Engineer: The target is acyl carrier protein from Pseudomonas: MDNEALRNKLNVMIAEQLGISEQEVSRGYGGYGHTLENLGADEYDIISLLMALSGEFGISISDEDAQTLDTPKAIYEYILKQTKG

The starting nanobody, numbered sequentially along its chain, is: QVQLVESGGGLVQAGGSLRLSCAASGASSSIYIMTWFRQAPGKEREFVAAVNIPSGLSTYLPSVKGRFTISRDNAKNTVYLQMSSLKPEDTAVYYCGGLSPSHRRRFTQPDYWGQGTQVTVSS

The two are predicted to dock like this:
């Protein structure tokens, strides 16, 4: 899966899990502080999202790493590192 | 101490349906997320679905979305997984899980697990 396809798939998953548009998720990749919380997620929404991502991409996410995954950009970079590196 | 007991598994033909149940007992009021995971032979246990108890929001593995529905009956402390349009690749032991709010455990794995119920989908 190339980087654009990964990003698109991630955006679909975040949008569906949070009940927001993919366009709104895409804005969260800007340098402006668009956290998952600012996009409307509570902590349990974030936990559920990370479980779904773990299953979809076949990766394991430690509790320490999960605490850094608070924006769409952070999640994208993490998955890229775990699946390609 | 929390106990989770799954039921409703079995053998079904492809395209068929099953409803799994997970009954929670004991100190289950501390559980904020109820989940289903599954494990096929030779594979790691994988997330299937979750319901966020405070919000009611349901979360799904993309490959099952639209075919599986997680729901709950709070009066019975029971969570269901309605599975339809079943495929041979859905064959697995299905585990119910529960998460309590914990700083160190809130992101990665359930705190409590059931014993599992076998689902077998024949072609």
């Amino acid at each position: 899966m190339d980087n654009e396809a990964l990003r698109n798939k991630l955006n679909v998953m975040i949008a569906e899990q949070l009940g927001i548009s993919e366009q709104e998720v895409s804005r969260g990749y800007g340098g402006y502080g668009h956290t998952l919380e600012n996009l409307g997620a509570d902590e349990y929404d974030i936990i559920s999202l990370l479980m779904a991502l773990s299953g979809e991409f076949g990766i394991s996410i430690s509790d320490e790493d999960a605490q850094t995954l608070d924006t769409p950009k952070a999640i994208y970079e993490y998955i890229l590192k775990q699946t390609k590196g | 101490q929390v106990q989770l007991v799954e039921s409703g598994g079995g053998l079904v033909q492809a395209g068929g349906s099953l409803r799994l149940s997970c009954a929670a007992s004991g100190a289950s009021s501390s559980i904020y997320i109820m989940t289903w995971f599954r494990q096929a032979p030779g594979k790691e246990r994988e997330f299937v679905a979750a319901v966020n108890i405070p919000s009611g929001l349901s979360t799904y593995l993309p490959s099952v979305k639209g075919r599986f529905t997680i729901s709950r009956d709070n009066a019975k402390n029971t969570v269901y997984l309605q599975m339809s349009s079943l495929k041979p690749e859905d064959t697995a032991v299905y585990y119910c899980g529960g998460l309590s709010p914990s700083h160190r455990r809130r992101f990665t794995q359930p705190d409590y697990w059931g014993q599992g119920t076998q689902v077998t989908v024949s072609s």

Analyst: Every structure and binding outcome here is a computed prediction, not a measurement.

Engineer: Quick check on L99N with H103S, in the binder's CDR3: gain, loss or wash?

Analyst: A predicted loss. Neither this mutant nor the starting design has a reliable placement on the target, so contacts can't explain it. The start remains the current lead.

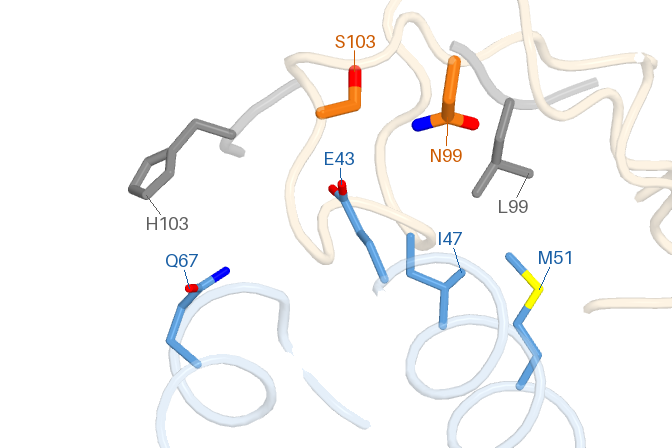
L99N and H103S near target E43, I47, M51 and Q67, with old side chains gray, new ones orange and target residues blue. The close-ups each come from a single predicted structure, whose polar contacts are dashed; a bond that most other predictions lack is treated as absent in the text.

Engineer: Your verdict on L57S with S58T in CDR2: tighter, looser or the same?

Analyst: Far tighter, as modelled, and both carry forward into the current lead. The binder now settles into a defined position, with S57 grazing target D45 and T58 grazing target Q17. Such light contacts hardly explain the gain, and neither mutation can be credited alone.

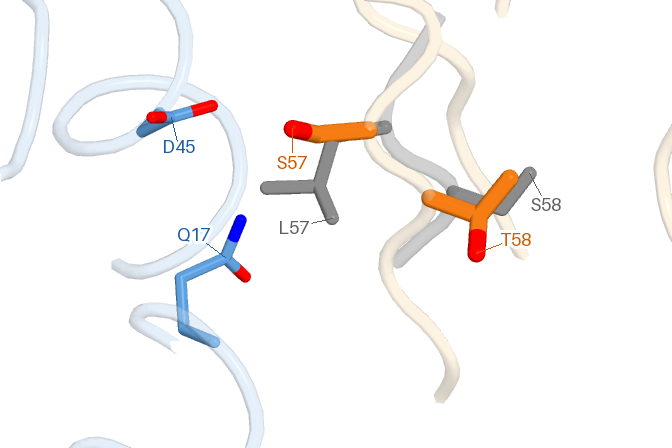
L57S and S58T with target Q17 and D45.

Engineer: Does S28T with Y32D in CDR1 make a better binder than the current lead?

Analyst: No, a much poorer one is predicted. Position 28 makes no lasting contact either way. Binder Y32 rests against target Y44, whereas D32 loses that contact, and binder N52 loses its hydrogen bonds to target D42 and D45. Another negative charge may be unwelcome near this acidic patch.

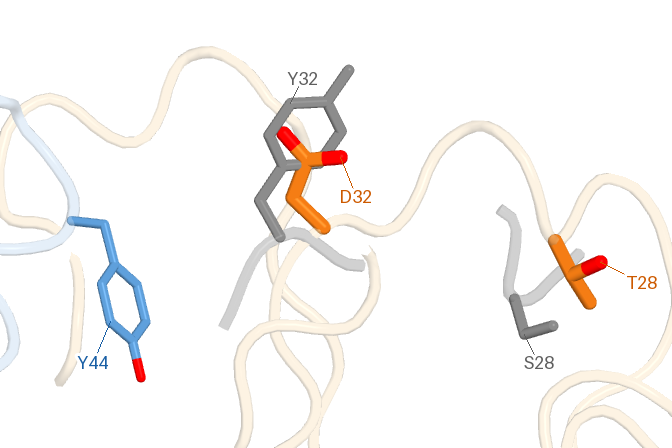
Y32D and S28T with target Y44.

Engineer: Rate N52L in CDR2: helps, hurts or neutral?

Analyst: It hurts badly in the prediction, leaving no dependable pose. Binder N52 hydrogen-bonds to target D42 and D45 while leaning on Y44. Leucine is similar in size but its side chain can't donate hydrogen bonds, which suggests that the amide anchors this loop.

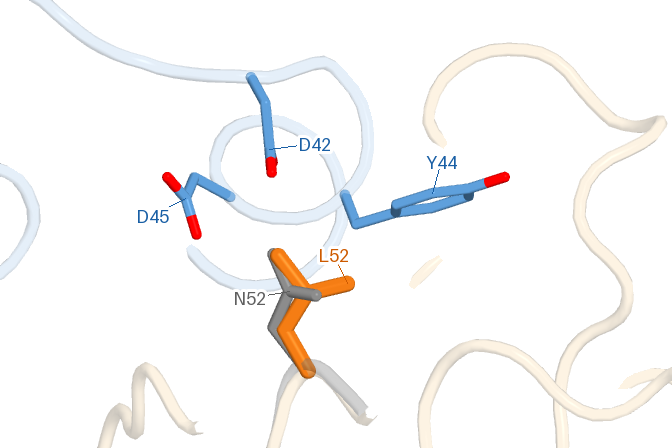
N52L laid onto the earlier pose, with target D42, Y44 and D45.

Engineer: Is binding diminished by Y32F, T59F and R106H together?

Analyst: Yes, predicted binding falls sharply, and the placement becomes uncertain. In the current lead, Y32 meets target Y44, and CDR2's T59 hydrogen-bonds to target Q17. CDR3's R106 forms salt bridges with target E43 and D70 and lies against I46, I47 and A66. Histidine is shorter and mostly uncharged, so it is a plausible culprit, though not an isolated one.

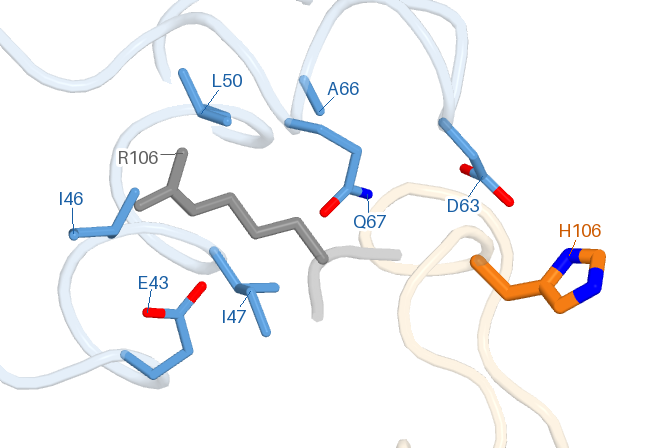
R106H laid onto the earlier pose, with target E43, I46, I47, A66 and Q67.

Engineer: Would you estimate that T35M, F107Y and T108M strengthen, weaken or preserve binding?

Analyst: They roughly preserve it, by this estimate, so the current lead stays. Binder position 35 in CDR1 still meets target M51, and 107 in CDR3 still meets target D63. M108 gives up threonine's hydrogen bond to the target's I61 backbone but reaches L50, M51 and A66, while binder F37 loses M51. The gains and losses may cancel.

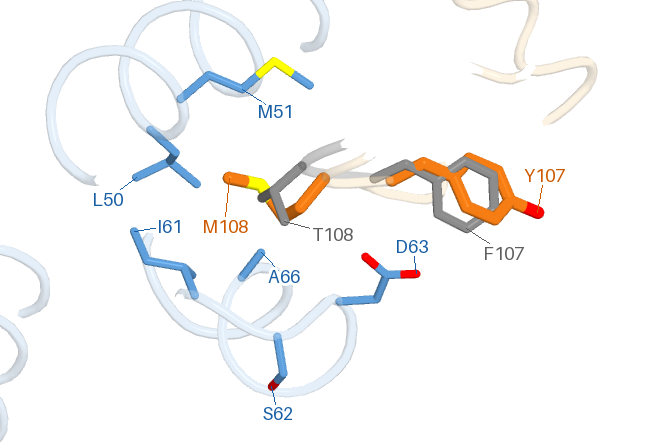
T108M and F107Y with target L50, M51, I61, D63 and A66.

Engineer: A50I, P54T and R106P: gain, loss or wash?

Analyst: A large computed loss. In CDR2, I50 gains contact with target Y44, I47 and S48, while T54 loses proline's light touch on Y44. P106 merely rests against target Q67, without arginine's salt bridges or hydrogen bonds. Binder Y32 and I33 also lose contacts, and the new packing apparently can't compensate.

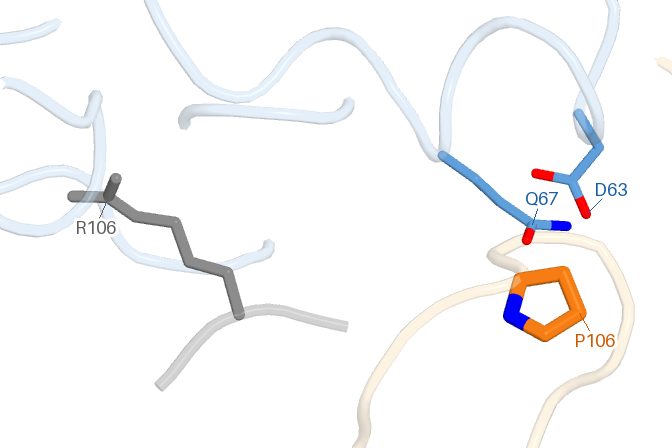
R106P with target D63 and Q67, the old binder laid onto the new pose.

Engineer: And Y32W, T59L and L99W: tighter, looser or the same?

Analyst: Much looser, as predicted, with no trustworthy pose. The original residues touch target Y44, Q17 and M51, respectively. The tryptophans may crowd the interface, and leucine can't replace T59's hydrogen bond, but these effects can't be separated.

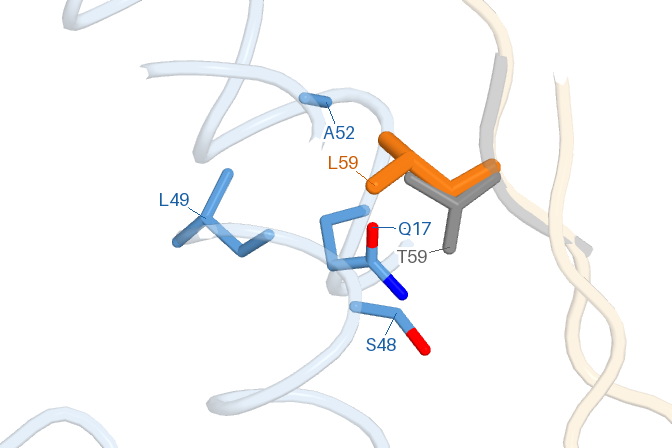
T59L laid onto the earlier pose, with target Q17, S48, L49 and A52.

Engineer: Is Y32V alone an improvement on the current lead?

Analyst: Yes, it is predicted to bind better, and becomes the current lead. Valine sits against target Y44 just as tyrosine does, so the contacts don't show why. Perhaps a compact nonpolar side chain fits more comfortably beside that ring.

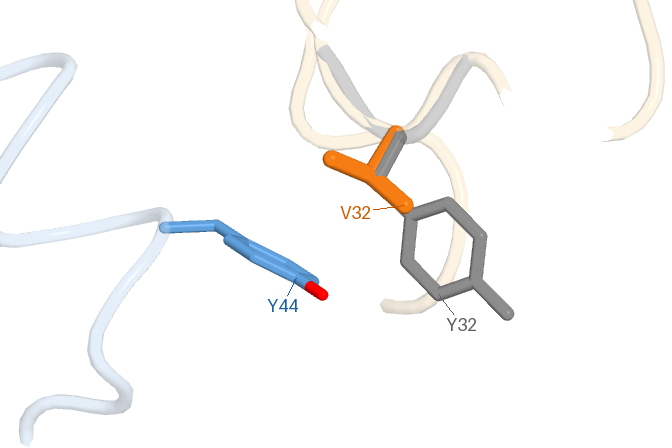
Y32V with target Y44.

Engineer: How do you rate N52F, S57E and P101T?

Analyst: They hurt greatly in the model, and the pose is no longer reliable. F52 can't make asparagine's hydrogen bonds to target D42 and D45, and E57 could be repelled by D45, which serine brushes. CDR3's P101 has only a glancing contact with target Y44 to lose. Blame can't be assigned to any one mutation.

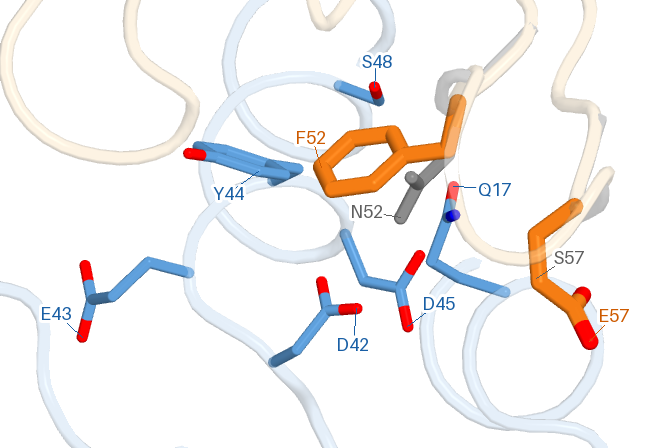
N52F and S57E laid onto the earlier pose, with target Q17, D42, Y44 and D45.

Engineer: Does N52L with L99Q diminish binding?

Analyst: Yes, greatly, by prediction, again without a credible placement. Q99 puts a polar group where leucine meets target M51, but N52L is already very damaging alone, so this says little about position 99.

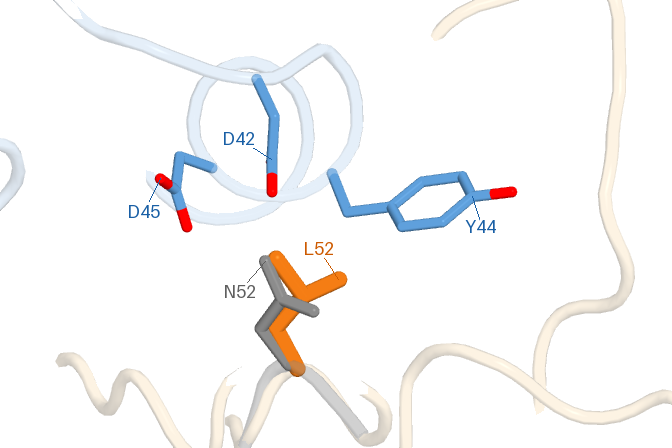
N52L laid onto the earlier pose, with target D42, Y44 and D45.

Engineer: What is your estimate for I33A with P54R: strengthens, weakens or preserves?

Analyst: Weakens considerably, by this estimate. In CDR1, alanine loses isoleucine's contacts with target Y44 and I47, and R54 only skims the Y44 ring that P54 sits against in the current lead. Binder F107 gains contacts, but R106 loses its salt bridge to target E43. Stripping nonpolar cover from Y44 and I47 may shift the whole interface.

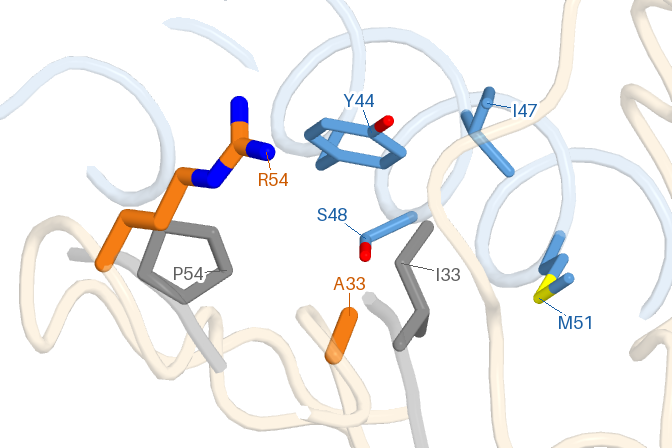
I33A and P54R with target Y44, I47, S48 and M51.

Engineer: Quick check on S55N, F107I and T108I: gain, loss or wash?

Analyst: A predicted gain, and this mutant becomes the current lead. In CDR2, N55 hydrogen-bonds to target D42 and D45, which serine only brushes. I107 sits more closely against target D63. I108 gives up threonine's hydrogen bonding but nestles among target I47, L50, I61 and A66, and binder P110 gains M51. Both polar and nonpolar matches look better, though no mutation is isolated.

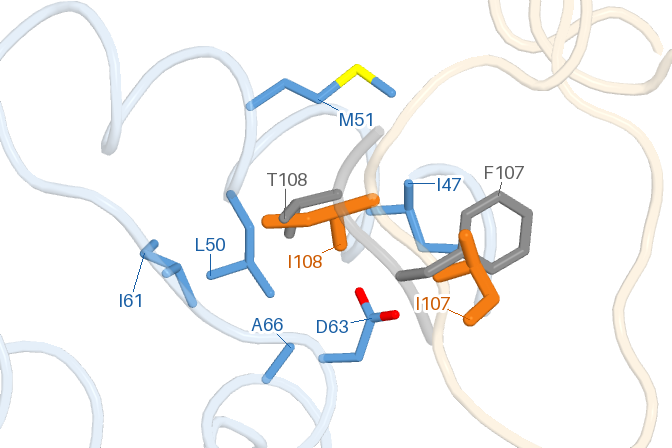
T108I and F107I with target I47, L50, M51, I61, D63 and A66.

Engineer: Your verdict on T35R?

Analyst: Far looser in the prediction, with no settled pose. Binder T35 lies against target M51. Methionine is tolerated here in an earlier combination, so the likely problem is burying arginine's charge against a nonpolar surface, rather than length alone.

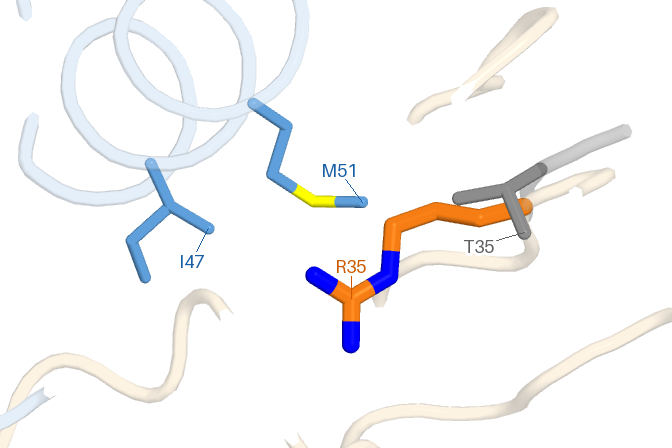
T35R with target I47 and M51.

Engineer: Does P54L with S57Y give a better binder?

Analyst: No, a far poorer one, as computed. Neither new residue holds a contact, whereas P54 rests on target Y44 and S57 grazes Q17 and D45. Binder N52 loses its bond to target D42, and binder K65 leaves target E16. The larger side chains, or the loss of proline's rigidity, may unseat CDR2.

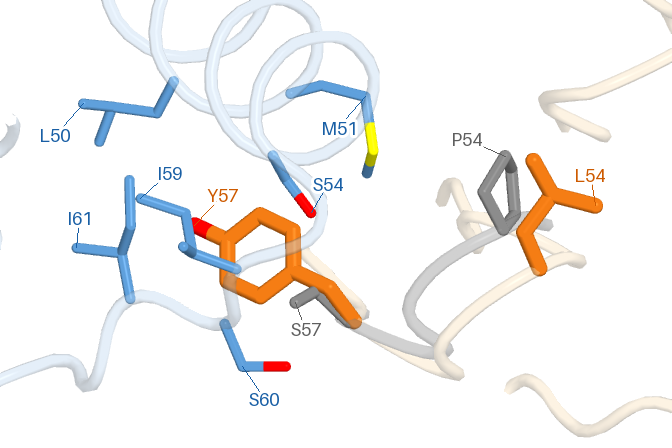
S57Y and P54L with target L50, M51, S54 and I61, the old binder laid onto the new pose.

Engineer: Rate V32I, T59G and P101V: helps, hurts or neutral?

Analyst: Hurts a great deal, the model predicts. I32 keeps contact with target Y44 and V101 adds some, but glycine gives up T59's hydrogen bond to target Q17 and its contact with S48. Binder N52 also loses its bonds to target D42 and D45. Extra nonpolar contact apparently doesn't repay those losses.

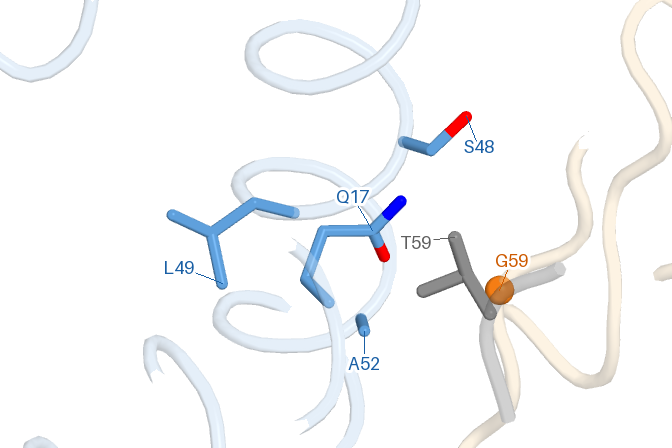
T59G with target Q17, S48, L49 and A52.

Engineer: Is binding diminished by N52L with R105K?

Analyst: Yes, markedly, in the prediction. L52 touches target Y44, but the hydrogen bonds to D42 and D45 vanish from both binder 52 and N55. CDR3's position 105 makes only faint contacts either way. N55 therefore seems unable to stand in for N52.

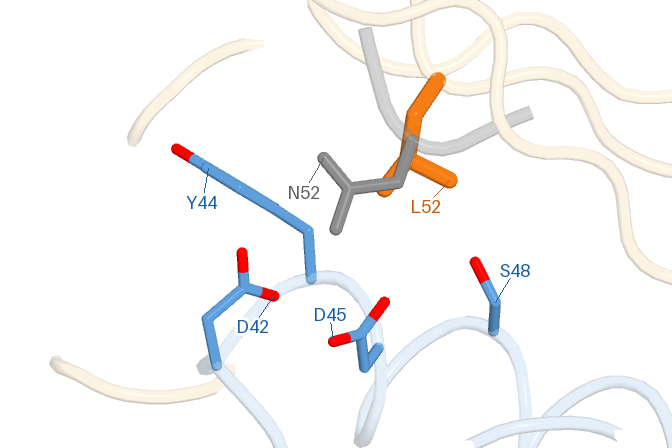
N52L with target D42, Y44, D45 and S48.

Engineer: Which design is best overall?

Analyst: The one carrying Y32V, S55N, L57S, S58T, F107I and T108I. It has a confidently modelled interface and is predicted to bind far better than the start: QVQLVESGGGLVQAGGSLRLSCAASGASSSIVIMTWFRQAPGKEREFVAAVNIPNGSTTYLPSVKGRFTISRDNAKNTVYLQMSSLKPEDTAVYYCGGLSPSHRRRIIQPDYWGQGTQVTVSS

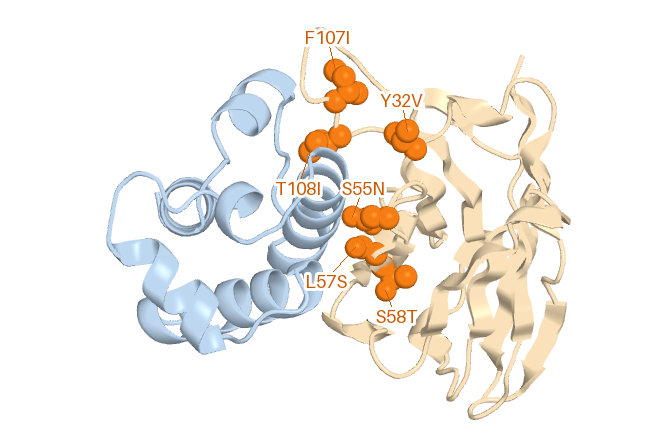
The final complex, with the target pale blue, the binder pale orange and side chains differing from the start as orange spheres.

Engineer: What does this target want from a binder?

Analyst: The predictions favor hydrogen-bond donors and positive charge at its acidic residues. Binder N52, joined by N55, serves target D42 and D45, while R106 pairs with target E43 and D70. Binder T59 supplies a small hydroxyl-bearing partner for target Q17. Of these, only N52 is tested by a lone mutation.

They also favor compact, uncharged side chains on the nonpolar surface: binder V32, I33 and P54 around target Y44, binder T35 and P110 at target M51, and binder I108 among target I47, L50, I61 and A66. Framework residues F47, L61, P62 and K65 extend the binder's footprint.

They disfavor nonpolar replacements at binder 52 and arginine at 35. With less certainty, since these mutations come in combinations, avoid acidic residues at 32 or 57, bulk at 57, and losing I33, P54, T59 or R106.